A binder for this site on a Fis family transcriptional regulator from Gammaproteobacteria faces a mixed surface: a β-strand flanked by helices, with backbone groups, nonpolar side chains and charges close together. Covering nonpolar surface generally pays, but each polar group stripped of water needs a new partner. Which side chains strike that balance?

Target sequence: MAKPQSKTEKKIDNNIRVTLTAVCEQLLKDIPGFKWLTHQANYTNFPASLLITCVFETEQDKNNAEQNGDKSKIEKLIQAKLLRAGIKFKAIGKQVVLDSEEACERDQQGDWAERLLVNGGREIRGNRPGFNR

Starting minibinder, 71 residues: NEEAIRRGRAAVRIPLELGPGGYAVHTMLAPAGLADLYFRLMDPNLTPEERRRLFREFMRRYREIRRREAQ

The predicted pose of the binder on its target:
Amino acid sequence: MAKPQSKTEKKIDNNIRVTLTAVCEQLLKDIPGFKWLTHQANYTNFPASLLITCVFETEQDKNNAEQNGDKSKIEKLIQAKLLRAGIKFKAIGKQVVLDSEEACERDQQGDWAERLLVNGGREIRGNRPGFNR
Amino acid sequence: NEEAIRRGRAAVRIPLELGPGGYAVHTMLAPAGLADLYFRLMDPNLTPEERRRLFREFMRRYREIRRREAQ
């Protein structure tokens, strides 16, 4: 179950939500092609399970961000903001991923719930081919 | 607040069930024209299936509006 259950988990969850709202607003100003972000967490394996997906309009914009240093800027911003909220990443490069609306439209017909399940399952449960097949 | 959301000035958070993968929270600046759909999406009485359908509709219209604004 990914939803927080205890008072402590709900407080952590709220801190993440507020912090990532500020991150989103900053990325919209600073990062070309960035459109929105989403996060998942399993509070039985926290903070290692925290996965933040930054979504770009196009696959080209996403690839540019991976090549031009924007991904590193995003990682550093998220890491700094969440550290101030008391959340320390174990492996920032594996816990922040970039994606695109174009890829989701191509591969999941725009269904982000399906796409995030595939990506999130791989990050949480390991990299196992055919996980949801 | 509702007024900032209706003017497209505040980022919004949309929690969604992901089936076996759990739960995600989407954070985005919703365009002003989608505020009513956003508030429908946040109805606590929606089933997970209804929320997923409304979110797909929200995202389709979001993409259309954002593409138009990027011209």
């Amino acid at each position: 179950m990914a939803k927080p259950q205890s008072k402590t988990e709900k407080k952590i969850d709220n801190n993440i939500r507020v912090t990532l709202t500020a991150v989103c607003e900053q990325l919209l100003k600073d990062i070309p092609g960035f459109k929105w972000l989403t996060h998942q967490a399993n509070y039985t394996n926290f903070p290692a399970s925290l996965l933040i997906t930054c979504v770009f309009e196009t696959e080209q914009d996403k690839n540019n961000a991976e090549q031009n240093g924007d991904k590193s800027k995003i990682e550093k911003l998220i890491q700094a903001k969440l550290l101030r909220a008391g959340i320390k990443f174990k492996a920032i490069g594996k816990q922040v991923v970039l994606d695109s609306e174009e890829a989701c439209e191509r591969d999941q017909q725009g269904d982000w719930a399906e796409r995030l399940l595939v990506n999130g399952g791989r990050e949480i449960r390991g990299n196992r081919p055919g996980f949801n097949r | 607040n509702e007024e900032a959301i209706r003017r497209g000035r505040a980022a919004v958070r949309i929690p969604l069930e992901l089936g076996p993968g759990g739960y995600a929270v989407h954070t985005m600046l919703a365009p002003a024209g989608l505020a009513d759909l956003y508030f429908r999406l946040m109805d606590p009485n929606l089933t997970p299936e209804e929320r997923r359908r409304l979110f797909r509709e929200f995202m389709r219209r979001y993409r259309e509006i954002r593409r138009r604004e990027a011209q």

All structures and binding outcomes here are predictions, with no measured affinities behind them. Each mutant is built from and compared with the working design, the best so far.

## Position 22

Binder Gly22, in the second strand, only grazes target Ala2. What follows from changing glycine 22 to arginine?

Prediction: The mutant ranks better and becomes the working design. Arg22 lies against target Leu117, suggesting that its hydrocarbon stem supplies packing that glycine cannot.

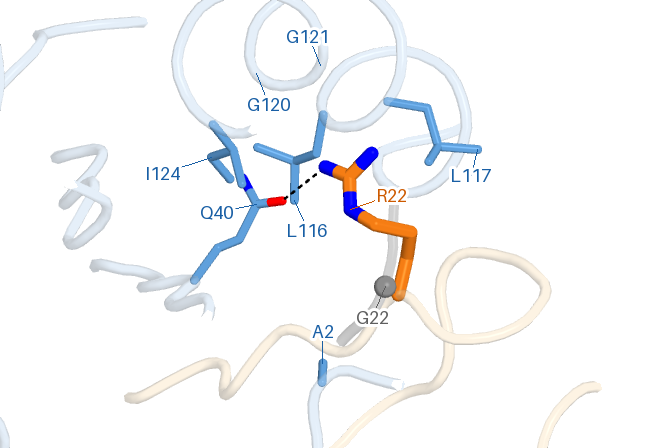
Glycine 22 (gray) to arginine (orange), with target residues in blue, including Ala2, Gln40 and Leu117. Throughout, dashed lines are the polar contacts of just the one model drawn; the text counts only contacts that most of the models share.

## Position 18

In the first strand, binder Leu18 nestles among target Gln40, Ala113, Leu116 and Leu117. How does leucine 18 to tyrosine fare?

Prediction: Computed binding goes down, so leucine stays. Of those partners, tyrosine keeps only Ala113. Its rigid ring probably fits this patch less well than a branched chain.

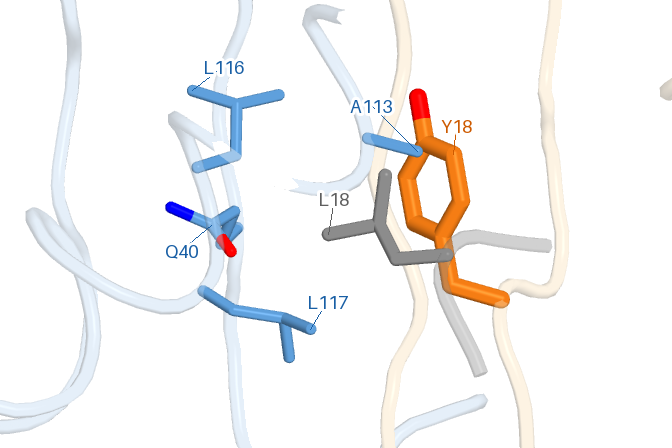
Leucine 18 to tyrosine, beside target Gln40, Ala113, Leu116 and Leu117.

## Position 25

Binder Val25, in the second strand, hydrogen-bonds through its backbone to target Thr38 and His39 and rests against His39. What does valine 25 to alanine do?

Prediction: It ranks worse and is dropped. The backbone bonds survive but the packing against His39 goes, which suggests that the side chain contributes beyond strand pairing.

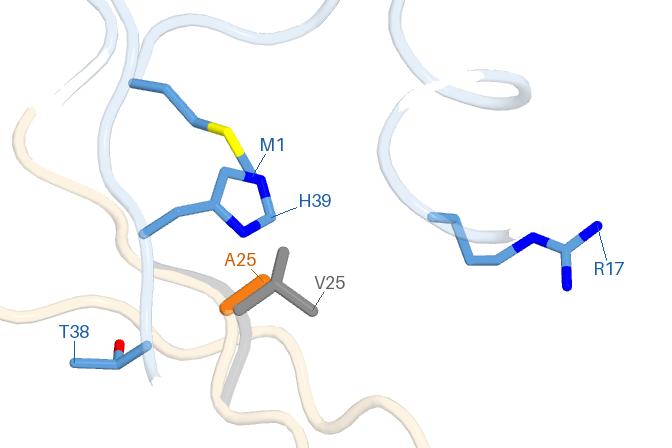
Valine 25 to alanine, near target Arg17, Thr38 and His39.

## Position 28

Further along, binder Met28 leans on target Trp36. What about methionine 28 to tryptophan?

Prediction: The mutation is computed to be unfavorable, and methionine stays. Tryptophan touches the same residue and gains no others, while binder Arg63 loses its salt bridge to target Glu101. The bulkier ring may disturb the surrounding fit.

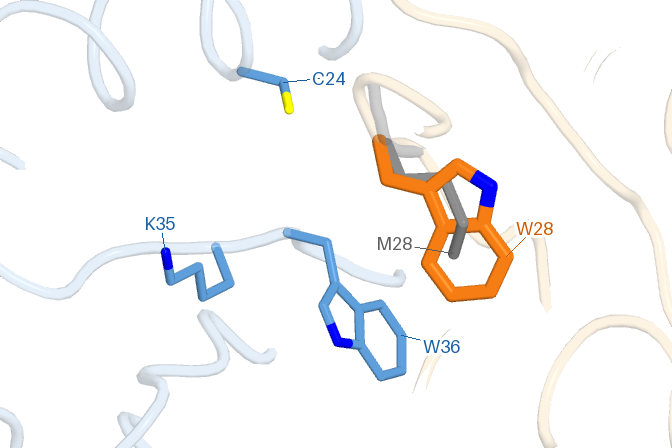
Methionine 28 to tryptophan, with target Cys24, Lys35 and Trp36.

## Position 22 again

Binder Arg22 contacts target Leu117. Does changing arginine 22 to isoleucine matter?

Prediction: The ranking is about level, and arginine stays. Isoleucine also reaches Leu117, supporting the idea that nonpolar contact matters more here than charge.

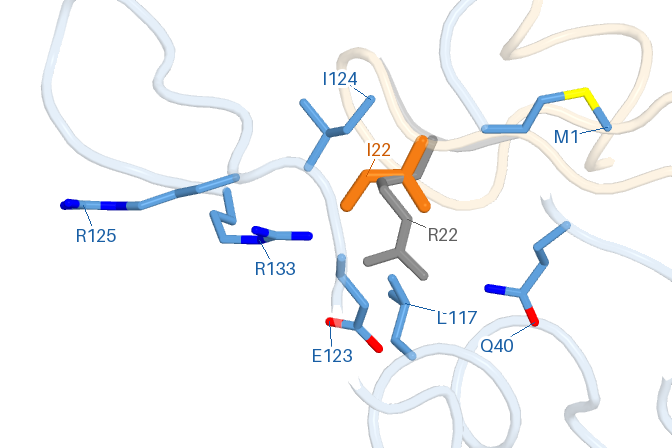
Arginine 22 to isoleucine, with target residues including Gln40 and Leu117.

## Position 24

Binder Ala24, in the second strand, lightly brushes target Thr38, His39, Gln40 and Leu116. Where does alanine 24 to isoleucine rank?

Prediction: It ranks worse, so alanine remains. Isoleucine does settle against Gln40, and the contacts alone do not explain the decline. Space may be too tight for a branched side chain.

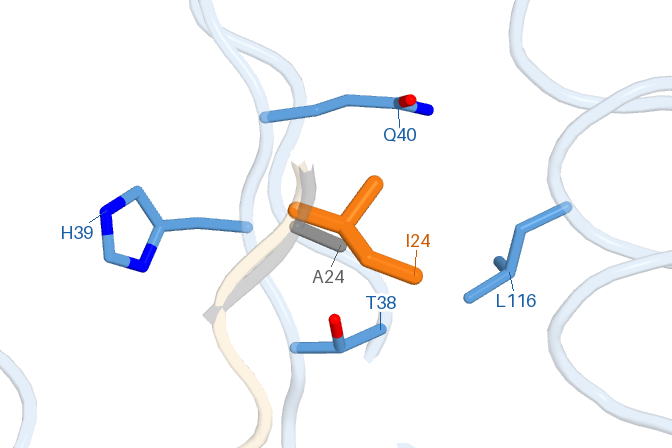
Alanine 24 to isoleucine, among target Thr38, His39, Gln40 and Leu116.

## Position 13

Binder Arg13, in the first strand, lies along target Arg17 and hydrogen-bonds to target Thr21. What comes of arginine 13 to asparagine?

Prediction: Computed binding holds about steady, and arginine stays. Asparagine preserves both interactions, so neither appears to require a long, charged side chain.

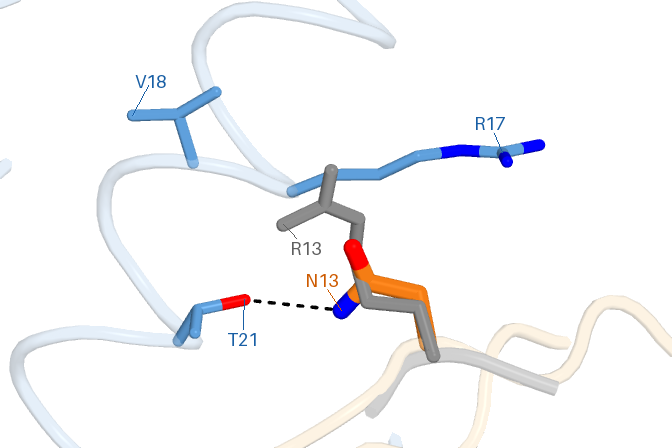
Arginine 13 to asparagine, beside target Arg17, Val18 and Thr21.

## Position 67

In the third helix, binder Arg67 forms a salt bridge with target Glu105. How does arginine 67 to phenylalanine compare?

Prediction: It ranks about the same and is not adopted. Phenylalanine finds no lasting target contact, implying that this salt bridge is dispensable in the current design.

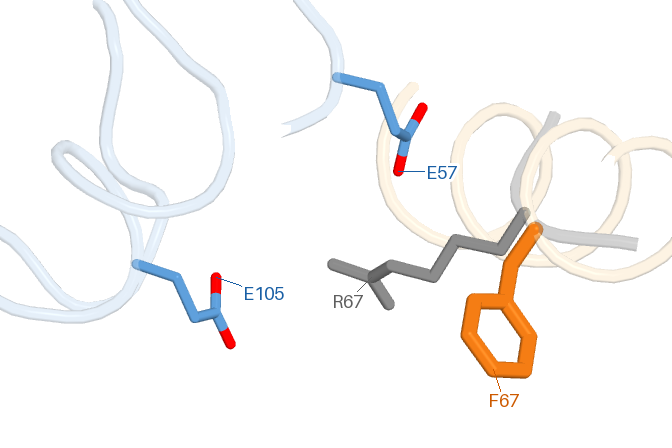
Arginine 67 to phenylalanine, with target Glu57 and Glu105.

## Position 11

Binder Ala11, in the first strand, touches target Glu25 and hydrogen-bonds to it through the backbone. Which way does alanine 11 to isoleucine go?

Prediction: Computed binding goes up, and Ile11 joins Arg22 in the working design. The hydrogen bond disappears, but isoleucine spreads across target Thr21, Cys24 and Glu25. Covering more of this helix face probably outweighs the loss.

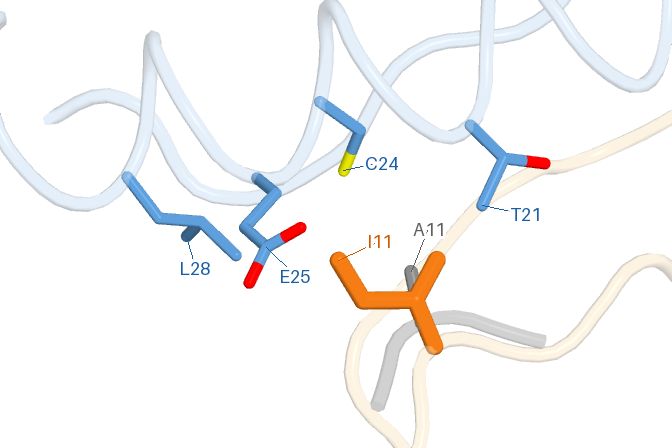
Alanine 11 to isoleucine, alongside target Thr21, Cys24, Glu25 and Leu28.

## Position 67 again

Binder Arg67 still pairs with target Glu105. What happens with arginine 67 to valine?

Prediction: This mutant ranks worse and is set aside. Valine has no stable target contact, and binder Arg63 loses its bridge to target Glu101. Since phenylalanine gives up the Glu105 pairing without evident cost, the cause may be this further loss or valine's poor suitability for helices, though the working design also differs between the two.

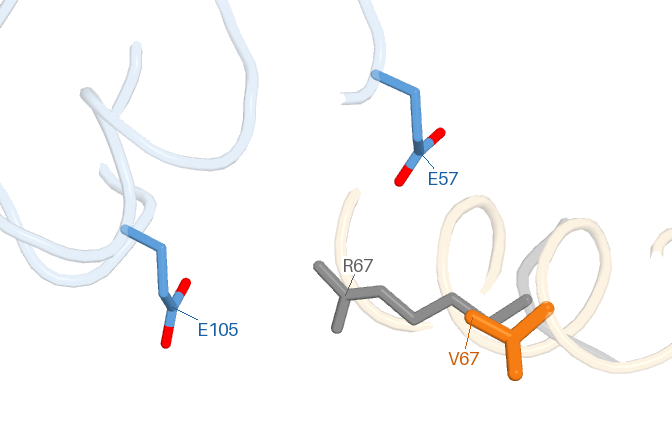
Arginine 67 to valine, with target Glu57 and Glu105.

## Position 63

A helical turn away, binder Arg63 lies against target Glu101 and Glu105, forming salt bridges with both. What is the effect of arginine 63 to tyrosine?

Prediction: It is computed to be unfavorable, so arginine stays. Tyrosine touches and hydrogen-bonds to Glu101, but both bridges vanish, and binder Tyr62 leaves target Trp36. This acidic patch seems to prefer a positive partner.

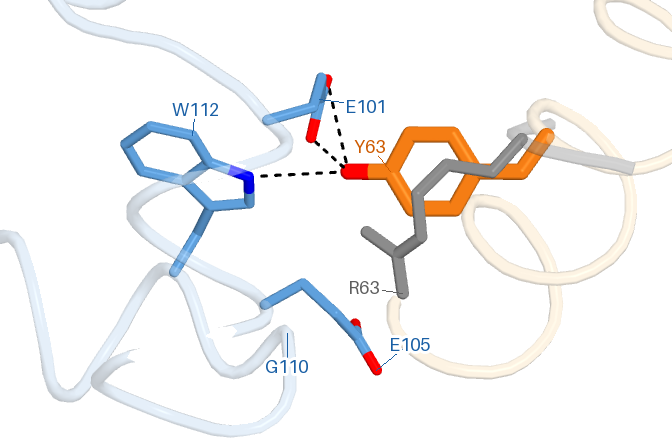
Arginine 63 to tyrosine, near target Glu101, Glu105, Gly110 and Trp112.

## Position 25 again

Binder Val25 retains its backbone bonds to target Thr38 and His39 and its packing against the latter. How does valine 25 to threonine, similar in shape but more polar, fare?

Prediction: Computed binding goes down, and valine stays. The same contacts persist, so they offer no explanation. Partly burying a hydroxyl may be costly; together with alanine, this points to a need for nonpolar bulk.

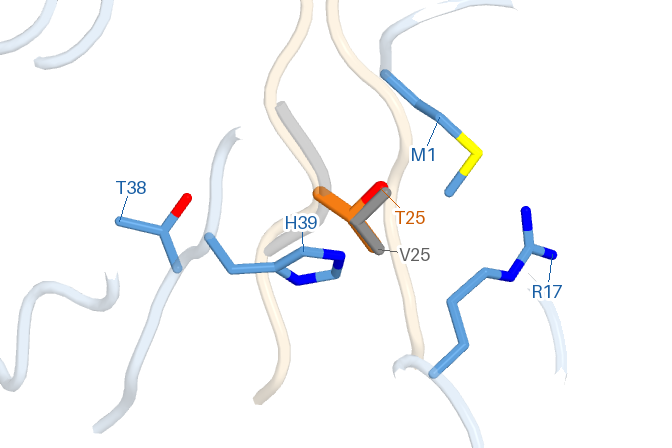
Valine 25 to threonine, near target Arg17, Thr38 and His39.

## Position 27

Binder Thr27, in the second strand, touches target Thr21, Cys24 and Leu37 and pairs with the Leu37 backbone. What does threonine 27 to methionine bring?

Prediction: The ranking hardly moves, and threonine remains. Methionine keeps the backbone bond and contacts target Arg17, Leu20 and Leu37, apparently an even trade.

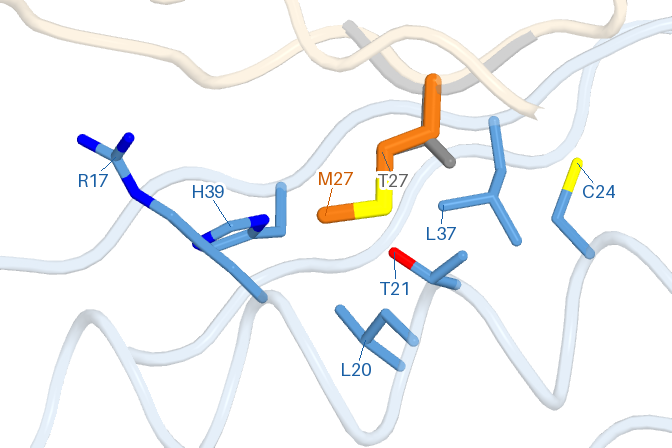
Threonine 27 to methionine, among target Arg17, Leu20, Thr21, Cys24 and Leu37.

## Position 26

Next door, binder His26 sits against target Trp36 and Thr38, hydrogen-bonding to the threonine. What should we expect from histidine 26 to phenylalanine?

Prediction: The mutation is computed to be favorable and enters the working design. Phenylalanine gives up the hydrogen bond but keeps both neighbors and adds target Trp112 and Leu116. A nonpolar ring likely suits this largely hydrophobic pocket better.

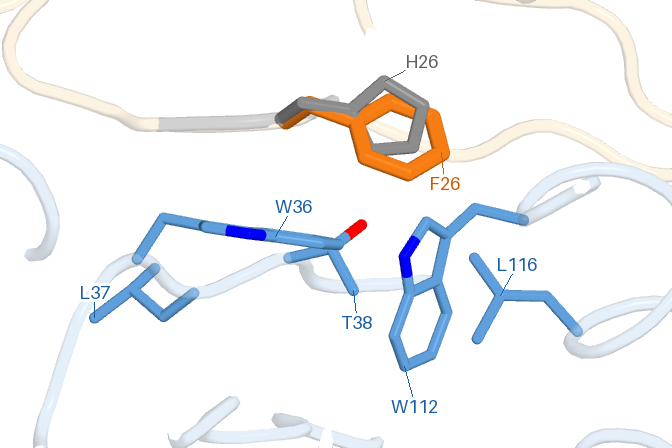
Histidine 26 to phenylalanine, with target Trp36, Thr38, Trp112 and Leu116.

## Position 21

Binder Gly21 lies in a loop and has no consistent contact with the target. What about glycine 21 to tryptophan?

Prediction: The mutant ranks far worse, and glycine stays. Tryptophan meets target Ala41 and Asn42, but the binder shifts on the target. Binder Ile11 loses target Cys24 and Glu25, and binder Arg22 loses a hydrogen bond to target Gln40. The loop may need glycine's small size or backbone freedom.

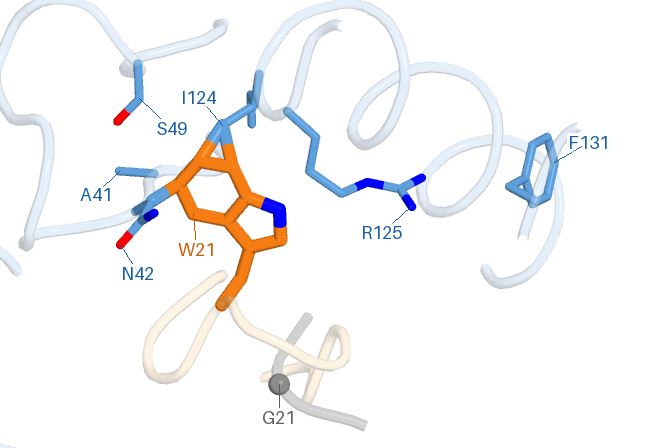
Glycine 21 to tryptophan, with target residues including Ala41 and Asn42.

## Position 29

Binder Leu29, in the second strand, meets target Leu28. Where does leucine 29 to tryptophan land?

Prediction: Computed binding is essentially unchanged, so leucine remains. Tryptophan meets the same partner, and its extra surface seems to go unused.

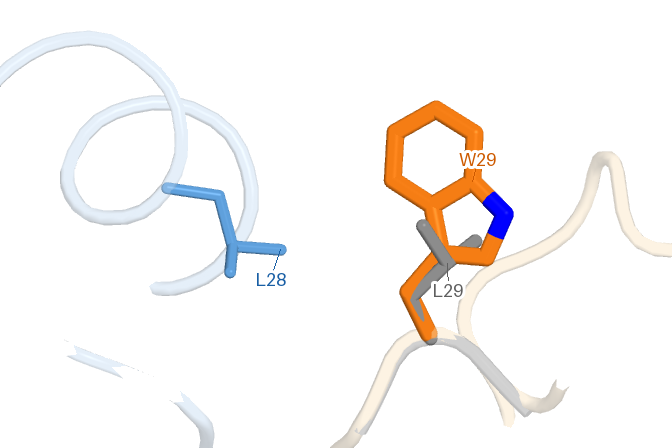
Leucine 29 to tryptophan, beside target Leu28.

## Position 13 again

Binder Arg13 still contacts target Arg17 and hydrogen-bonds to target Thr21. How does arginine 13 to threonine compare?

Prediction: It ranks about equally, and arginine stays. Threonine only skims those residues, which suggests that the original interactions bring little net benefit.

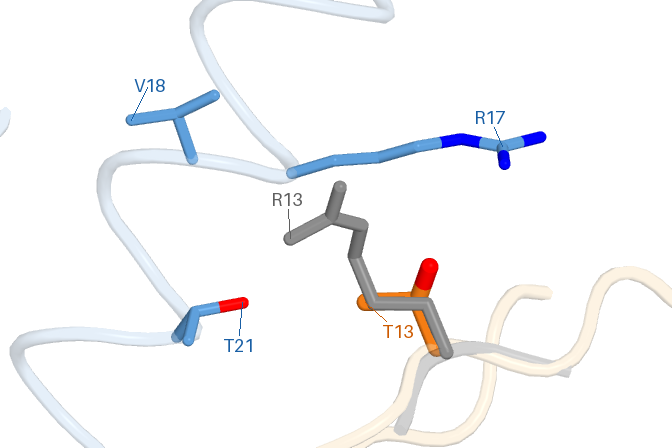
Arginine 13 to threonine, beside target Arg17, Val18 and Thr21.

## Position 26 again

Binder Phe26 contacts target Trp36, Thr38, Trp112 and Leu116. What follows from phenylalanine 26 to valine?

Prediction: Computed binding goes down, and phenylalanine is kept. Valine reaches only Trp36. Being nonpolar is apparently not enough without the size to span the pocket.

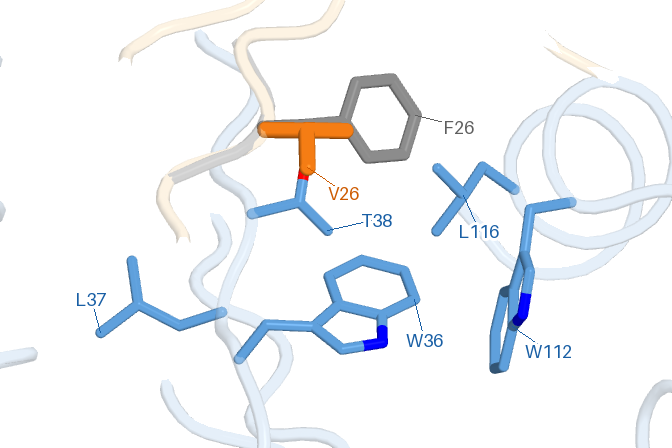
Phenylalanine 26 to valine, with target Trp36, Thr38, Trp112 and Leu116.

## What the predictions favor

The best design ranks far better than the start. It carries glycine 22 to arginine, alanine 11 to isoleucine and histidine 26 to phenylalanine.

Its sequence: NEEAIRRGRAIVRIPLELGPGRYAVFTMLAPAGLADLYFRLMDPNLTPEERRRLFREFMRRYREIRRREAQ

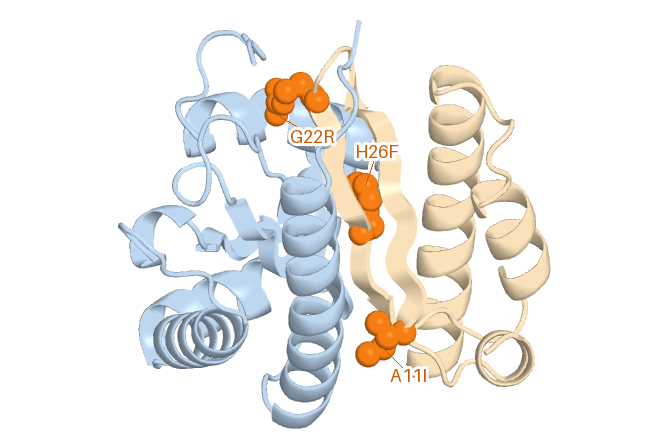
The whole final complex, with the target pale blue, the binder pale orange and side chains that differ from the start as orange spheres.

The predictions favor a binder strand whose backbone pairs, at positions 25 and 27, with target His39 and Leu37, surrounded by well-fitted nonpolar side chains. On the binder, that means valine at 25, phenylalanine at 26 reaching target Trp36 and Trp112, isoleucine at 11 across target Thr21, Cys24 and Glu25, and leucine at 18 beside target Leu116. Position 22 benefits from a side chain that reaches target Leu117, charged or not. Positive charge is most clearly favored at binder position 63, opposite target Glu101 and Glu105.

Binder positions 13, 27 and 29 tolerate the replacements tried, while 67 accepts phenylalanine but not valine. The predictions argue against a smaller or more polar residue at 25, a small one at 26, the bulkier residues tried at 18, 24 and 28, and above all tryptophan in place of the loop glycine at 21.